# A nanobody against an isoprenylcysteine carboxylmethyltransferase family protein

A glutamine on one of the target's helices lay in the midst of the binding site, within reach of each of the nanobody's CDR loops. Charged side chains and leucines surrounded it, making the surface part polar and part greasy. The target was an isoprenylcysteine carboxylmethyltransferase family protein from Gammaproteobacteria, and the binder was a 112-residue nanobody (VHH).

Target sequence: MDTGTGPVYLAMFAVWCYWLGVAVMGLRARLQGTRNAGLLPGQVLEKLMWIAWVPVIAGWILFPWFTLSLDDVPWQLPPVVLEGIFWPGLRWLAAAAAWLCFAATIFCWRWMGTNWRVAVTPDAPGELITGGPFSRVRHPIYALSITMIWCTSVAAPSWPLLVAALMHTILMNLKARNEEQWMLQAHGQAYSDYQRGTNRFLPFRAIR

Starting nanobody: EVQLVESGGGLVQAGGSLRLSCVASGITIGFNALAWYRQPPGNERDWVATILLFLTDYADSVKGRFTVSRDNAKNTLYLQMNSLEPEDTATYYCWDNDNVIWGQGTLVTVSS

Here is the predicted structure of the unmutated complex.
């Protein structure tokens, strides 16, 4: 196994398993009578964010594969950057970290049960979940996905994947803020009390 | 001191207009997720409008009549209320989602 391909394979399969898991969660939600798991968002703002987000997801899934499958791609980082900053030990560590993010995401999915959503669903806002991983962080799944795409970008570095990671980070921040507004509308004081006791993405206790 | 202070409320006849202001002090509203809520007498707070980055969204009952905006230079969130109806009578609150803080409220009374 050469120094450039091992971490890419490991990270790529983590990403593919992750998005397969999202598909399974969407199917499970549909079979459990949740007619709209957020795959067809009803809110105009969510539709706009989803349109921007789909190319990001597609790039996240596909560009590690294109890097492995195509020779002399135009989107490679300069060799000095690849050899200096993205040395093999770091890339292997990042690939392993991507798998840990996936495993932690599965744990969060199991904790959410039937309340899992891809996007805001105004017609069916779901139950307020504040326990387990949600007792410290309001959006642990988004935080893990942000961590995971950056781990993927380190394991399989390329311009498109770095841009995708930046865009994903921005979009997850916007989606989190939008969900918080809808959760406040749906749950009122209970949600604002929860916000005061937790942070959006980081597990540090915020005193308010 | 960190606070949001609403102003601009008062008594207005049906069909009239008011402009509410929410001035932030001790914090910068910037591009925070901001909202207006209202609490009709004897009822729970209802969502009115949201501004997130450059995008706005409105409750169906006020869509087309109310406009939310912000002026970052004045650190102020605005709600322009046109074509007011008696059903719009409520205490109006501003909300900063990123700082998790409510304003103190300003009363709007729309008489028939």
């Amino acid at each position: 196994m050469d120094t450039g391909t091992g971490p890419v394979y490991l990270a790529m399969f983590a990403v593919w398993c992750y998005w397969l898991g999202v598909a399974v969660m969407g199917l499970r939600a549909r079979l459990q009578g949740t007619r709209n798991a957020g795959l067809l968002p009803g809110q105009v703002l969510e539709k706009l964010m989803w349109i921007a987000w789909v190319p990001v997801i597609a790039g996240w899934i596909l560009f590690p594969w294109f890097t492995l499958s195509l020779d002399d791609v135009p989107w490679q980082l300069p060799p000095v950057v690849l050899e200096g900053i993205f040395w093999p030990g770091l890339r292997w560590l990042a690939a392993a970290a991507a798998w840990l993010c996936f495993a932690a995401t599965i744990f969060c999915w199991r904790w959410m049960g039937t309340n899992w959503r891809v996007a805001v669903t105004p017609d069916a806002p779901g139950e307020l979940i504040t326990g387990g991983p949600f007792s410290r962080v309001r959006h642990p799944i988004y935080a893990l996905s942000i961590t995971m795409i950056w781990c993927t970008s380190v394991a399989a570095p390329s311009w498109p994947l770095l841009v995708a990671a930046l865009m994903h980070t921005i979009l997850m921040n916007l989606k989190a803020r939008n969900e918080e507004q809808w959760m406040l509308q749906a749950h009122g004081q209970a949600y604002s009390d929860y916000q005061r006791g937790t942070n959006r993405f980081l597990p540090f206790r915020a005193i308010r | 001191e960190v606070q949001l202070v609403e102003s601009g409320g008062g008594l207005v006849q049906a069909g009239g207009s008011l402009r509410l202001s929410c001035v932030a002090s001790g914090i910068t509203i910037g591009f925070n997720a901001l909202a207006w809520y209202r609490q009709p007498p004897g009822n729970e707070r209802d969502w009115v409008a949201t501004i997130l980055l450059f995008l706005t969204d409105y409750a169906d009952s006020v869509k087309g009549r109310f406009t939310v905006s912000r002026d970052n230079a004045k650190n102020t969130l605005y709600l322009q209320m046109n074509s007011l109806e008696p059903e719009d009578t409520a205490t109006y609150y501003c909300w900063d989602n990123d700082n998790v803080i409510w304003g103190q409220g300003t009363l709007v009374t729309v008489s028939s």

All structures and binding effects described here were computed, and none was measured. Positions are numbered sequentially along each chain, without an antibody numbering scheme.

That glutamine was Q181. In the starting model, the binder's CDR2 covered the target's L45, L48 and L174, CDR3 met its R177, E180, Q195 and R200, and framework aromatics rested on its L184 and Q185. Each variant carried one mutation and was compared with the working design, the best design up to that point.

## L to F at position 55

The binder's L55, in CDR2, lay against the target's L45 and L48. Exchanging it for phenylalanine was computed to be neutral, and the starting sequence remained the working design. F55 touched the same leucines, which suggests that this patch accepted a branched chain or a flat ring equally well.

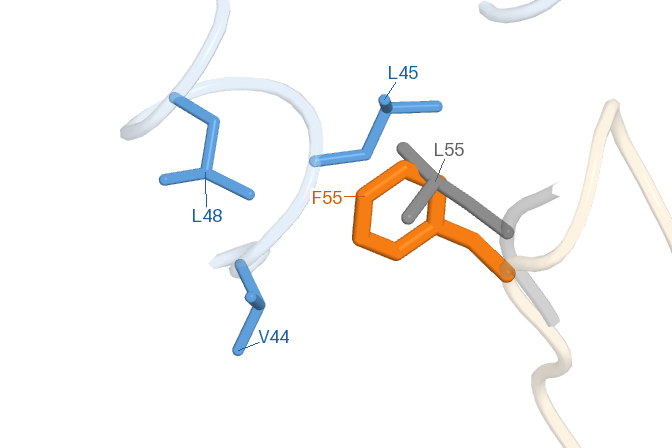
L to F at position 55 near the target's V44, L45 and L48, with the old side chain gray, the new one orange and target residues blue. Each close-up shows one of several predicted models, with close polar atoms joined by dashes; the text counts only contacts that most of the models share.

## I to Y at position 51

I51, also in CDR2, had no lasting contact with the target. Tyrosine here was computed to be favorable, and the variant became the working design.

Y51 made no lasting contact either, but the framework's interactions changed. The binder's Y37 gained a hydrogen bond to the backbone of the target's Q181. Binder W47 moved its packing from the target's Q185 to W182 and formed a backbone hydrogen bond with Q185, while binder L52 lost touch with the target's N178. The benefit was probably indirect, perhaps a change in how the nanobody sat on the helix.

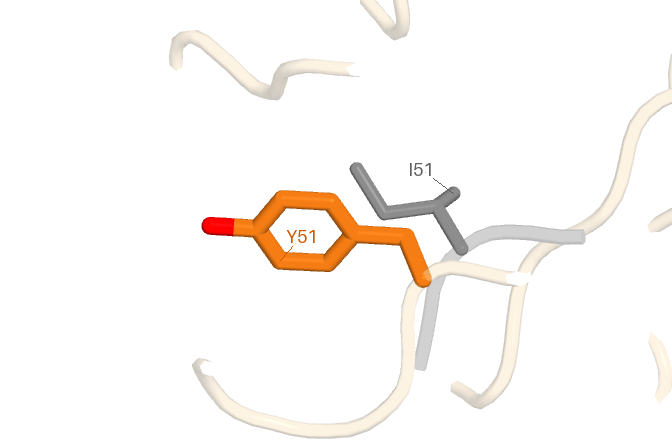
I to Y at position 51, with no target residue near enough to be drawn.

## L to Y at position 52

The binder's L52 reached from CDR2 to the target's L45, L174 and R177. Tyrosine in its place was computed to be strongly unfavorable and was not kept. The variant yielded no reliable complex, so there were no new contacts to interpret. One possibility is that the hydroxyl ended up enclosed without a partner, which is costly for a group that must give up water to bind.

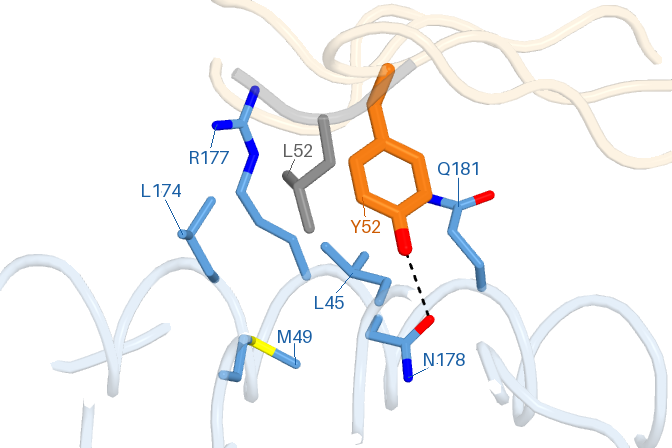
L to Y at position 52 among the target's L45, L174, R177 and N178.

## V to E at position 100

In CDR3, V100 nestled against the target's S192, Q195 and R196, with a backbone hydrogen bond to R196. The mutation to glutamate was computed to be strongly unfavorable, and valine stayed. No binding arrangement could be modelled with confidence. A nearby arginine might seem to invite an acid, but the position may have depended on a compact nonpolar fit that a long, charged side chain could not supply.

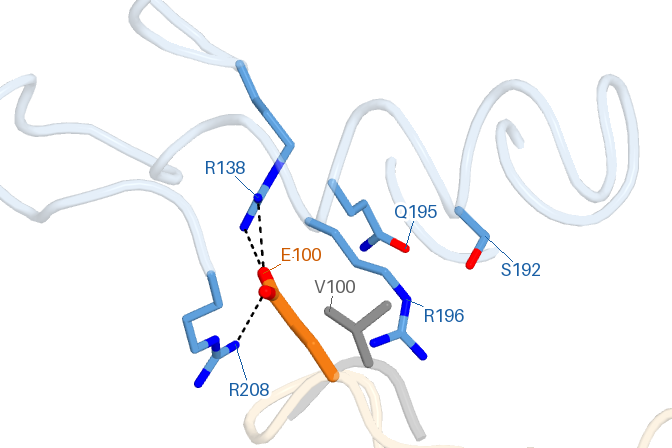
V to E at position 100 beside the target's S192, Q195 and R196.

## L to D at position 52

Aspartate replaced the CDR2 leucine that touched the target's L45, L174 and R177. The effect was computed to be neutral, leaving the working design as it was.

D52 formed a salt bridge with R177, and the backbone of the binder's F31 also hydrogen-bonded to that arginine. However, the leucine's packing disappeared, along with the binder's Y37 bond to target Q181, its W47 contact with target W182 and its D57 contact with target L45. The polar gains seem to have roughly paid for these losses.

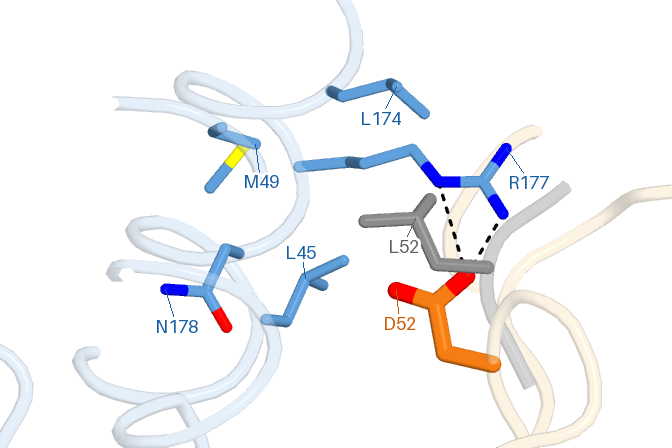
L to D at position 52 near the target's L45, L174 and R177.

## L to P at position 53

The binder's L53 leaned from CDR2 onto the target's L174. Proline was computed to be unfavorable there and was set aside.

P53 still touched L174, but the neighboring L52 no longer did. Binder W47 also returned to packing on the target's Q185, losing its backbone bond to that residue and its contact with W182. Proline restricts the backbone, so it may have reshaped the loop and displaced other residues.

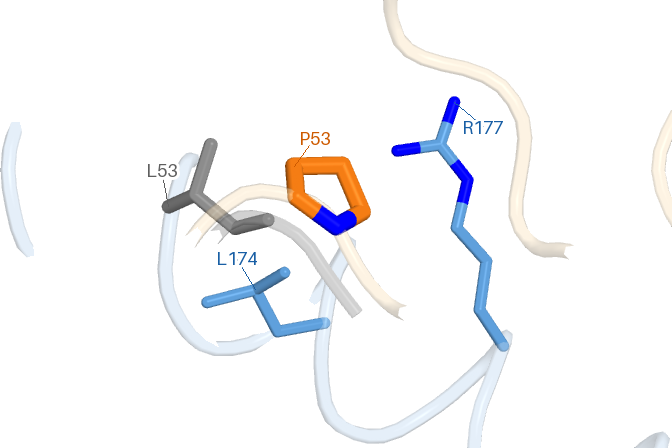
L to P at position 53 with the target's L174 and R177.

## V to T at position 100

Threonine, similar in shape to valine, replaced the CDR3 residue that lay against the target's S192, Q195 and R196. This mutation was computed to be unfavorable, so V100 was retained. T100 kept the contacts with Q195 and R196, including the backbone bond, but lost S192. Since a hydroxyl had replaced a methyl without gaining a hydrogen bond, the result pointed to a preference for nonpolar surface.

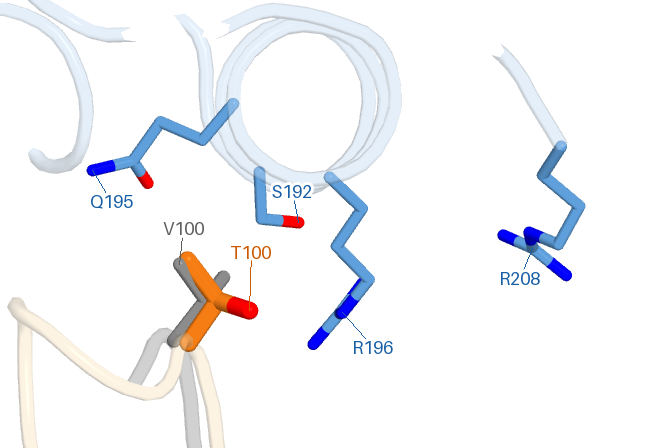
V to T at position 100 next to the target's S192, Q195 and R196.

## W to K at position 95

W95, at the base of CDR3, rested on the target's L184. Lysine at this position was computed to be strongly unfavorable, and the tryptophan remained. The model could not place the variant reliably. A thin, charged chain was probably a poor substitute for a broad ring covering a leucine, and the ring may also have supported the binder's own loop.

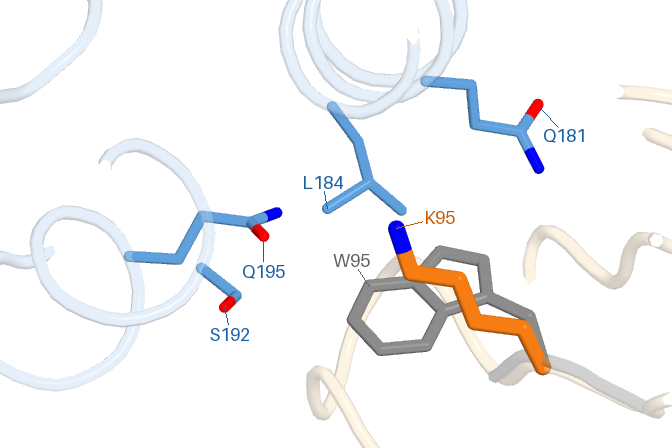
W to K at position 95, overlaid on the earlier design's pose, with the target's Q181, L184 and Q195.

## T to E at position 50

At the start of CDR2, T50 touched the target's Q181. Glutamate was computed to be strongly unfavorable and was not carried forward. No trustworthy complex emerged. The nearby target residues, Q43, L45, N178 and Q181, were all uncharged, so a carboxylate may have been buried with nothing to balance it.

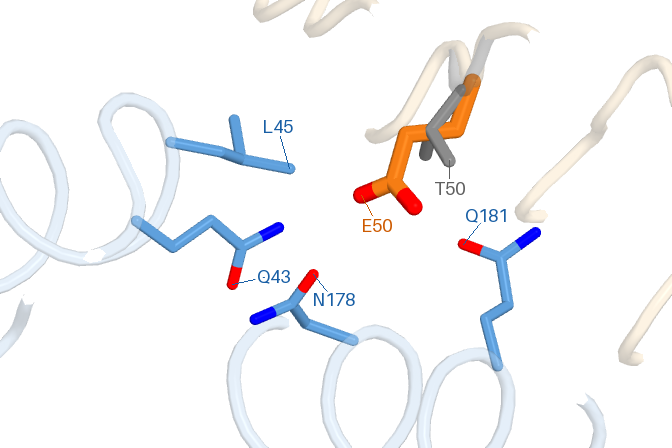
T to E at position 50, overlaid on the earlier design's pose, with the target's Q43, L45, N178 and Q181.

## T to Q at position 50

The same threonine, in contact with the target's Q181, was changed to glutamine. This was computed to be favorable, and Q50 joined Y51 in the working design.

Q50 kept the packing against Q181 and hydrogen-bonded to both that residue and the target's N178. Glutamine has about the reach of glutamate, but it is neutral and can donate hydrogen bonds as well as accept them. That difference plausibly explains why it suited a cluster of target amides.

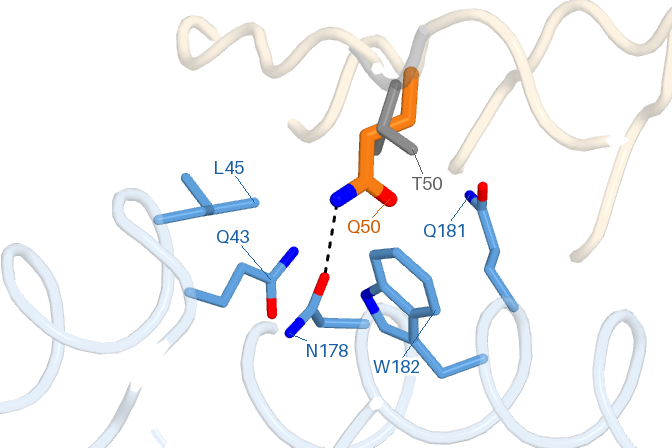
T to Q at position 50 facing the target's N178, Q181 and W182.

## V to W at position 100

The binder's V100, still seated on the target's S192, Q195 and R196, was mutated to tryptophan. The larger residue was computed to be strongly unfavorable and was discarded. With no dependable model of the complex, crowding was only a likely explanation. Taken with glutamate and threonine, the result suggested that this position needed to be both small and nonpolar.

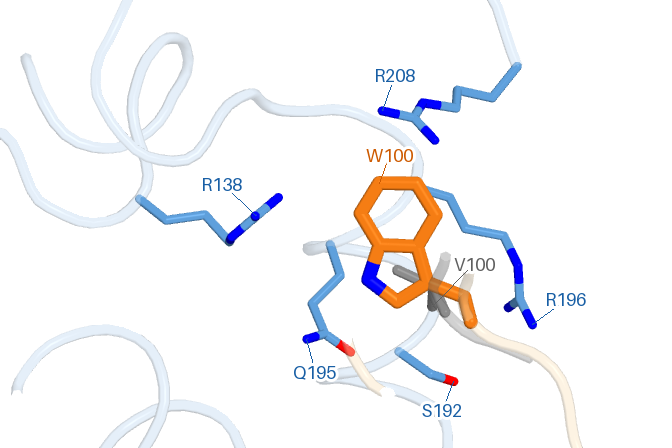
V to W at position 100 alongside the target's S192, Q195 and R196.

## L to F at position 53

Phenylalanine took the place of the CDR2 leucine that touched the target's L174. The exchange was computed to make no appreciable difference, and L53 stayed. F53 contacted the same leucine and found no further partner. Unlike proline, it presumably left the loop's backbone free to keep its shape.

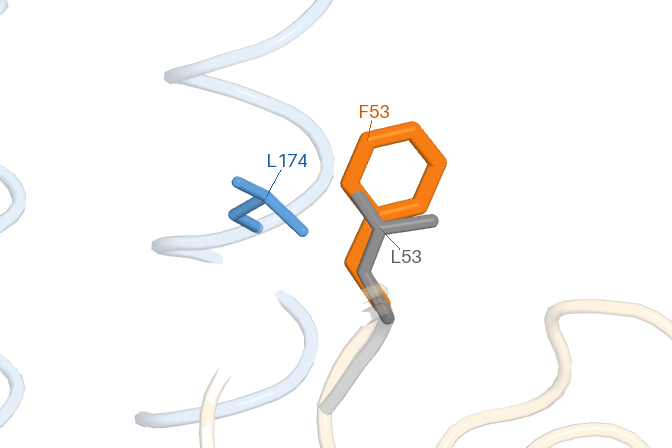
L to F at position 53 against the target's L174.

## N to R at position 97

N97, in CDR3, hydrogen-bonded to the target's E180 and Q195 and lay against Q181. Arginine was computed to be strongly unfavorable, so the asparagine was kept. The variant had no convincing bound arrangement. Although arginine could in principle pair with E180, it was probably too long to reproduce the amide's bonds, and it would have brought positive charge toward the target's R177 and R200.

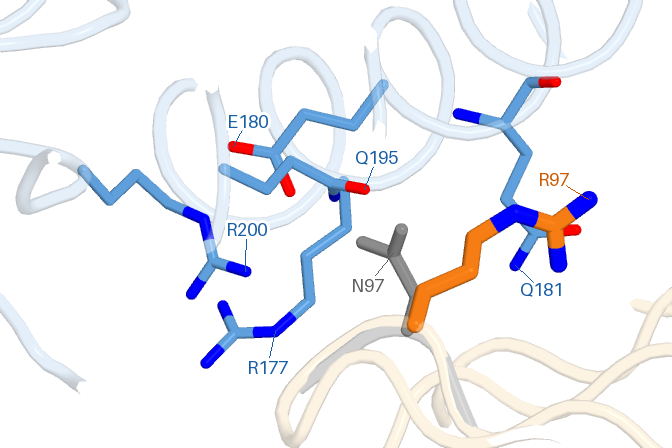
N to R at position 97, overlaid on the earlier design's pose, with the target's R177, E180, Q181, Q195 and R200.

## A to S at position 35

The binder's A35, in CDR1, only grazed the target's Q181. Serine was computed to be neutral and was not adopted. S35 hydrogen-bonded to Q181, and the binder's R45 gained a backbone hydrogen bond with the target's Q185. These additions brought no net benefit, perhaps because they merely replaced bonds to water.

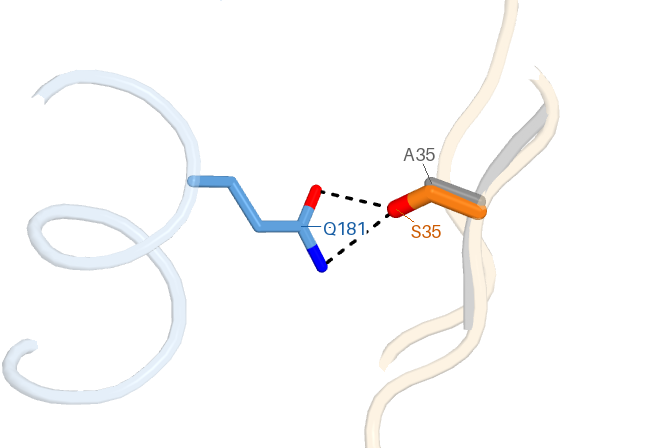
A to S at position 35 near the target's Q181.

## L to V at position 52

In the working design, the binder's L52 now touched the target's L45, L174, R177 and N178. Shortening it to valine was computed to be unfavorable, and leucine remained. V52 reached only L45. It apparently left space unfilled, without the salt bridge that had compensated in the aspartate variant.

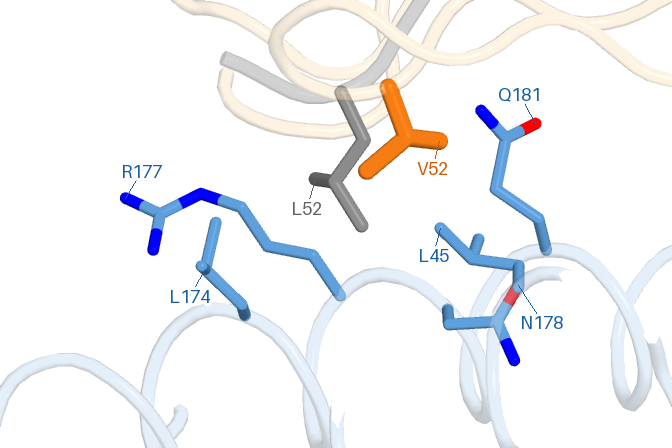
L to V at position 52 with the target's L45, L174, R177 and N178.

## L to F at position 52

Phenylalanine replaced the leucine between the target's L45, L174, R177 and N178. The mutation was computed to be favorable and entered the working design.

F52 kept all of those partners, and CDR1 engaged differently. The backbones of the binder's F31 and L34 hydrogen-bonded to the target's R177 and Q181, respectively, while binder A33 shifted from R177 to Q181. The bond from binder Q50 to target N178 was lost, as was the backbone bond from binder V100 to target R196. The ring probably filled the space more fully than leucine. Its contrast with tyrosine implicated the hydroxyl, although the two were tested with different residues at position 50.

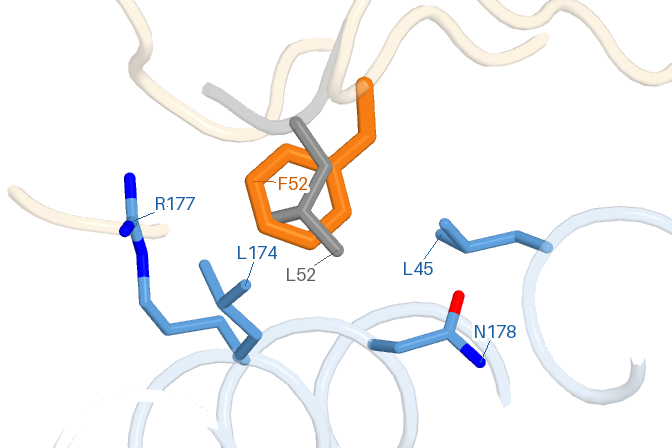
L to F at position 52 amid the target's L45, L174, R177 and N178.

## The final design

The best design overall combined T to Q at position 50, I to Y at position 51 and L to F at position 52. It was computed to be much more favorable than the start, with moderate confidence in the modelled interface.

Final nanobody: EVQLVESGGGLVQAGGSLRLSCVASGITIGFNALAWYRQPPGNERDWVAQYFLFLTDYADSVKGRFTVSRDNAKNTLYLQMNSLEPEDTATYYCWDNDNVIWGQGTLVTVSS

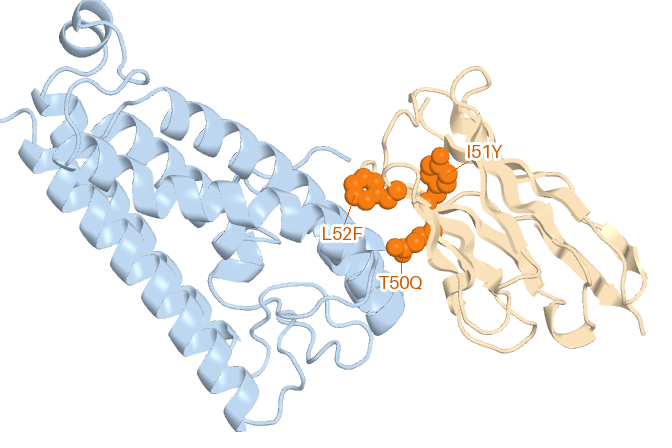
The final complex, with the target pale blue, the binder pale orange and the side chains that differ from the start as orange spheres.

## What the target wanted from a binder

The predictions favored a large nonpolar side chain at binder position 52, best of all phenylalanine, spanning the target's L45, L174, R177 and N178. They also favored neutral glutamine at 50 and tyrosine at 51. Neither held a steady target contact in the final model, so their eventual roles were uncertain. Positions 53 and 55 each accepted leucine or phenylalanine against the target's leucines.

In CDR3, the predictions favored keeping the broad ring of W95 on the target's L184, the short amide of N97 between its E180 and Q195, and the compact V100 against its Q195 and R196. The binder's D98 paired with the target's R177 and R200, and framework residues Y37, W47 and W102 covered the area around target L184 and Q185, though none of these was mutated.

The computed results argued against glutamate at 50, tyrosine or valine at 52, proline at 53, lysine at 95, arginine at 97, and polar or bulky replacements at 100. A new hydrogen bond or salt bridge did not by itself ensure better predicted binding.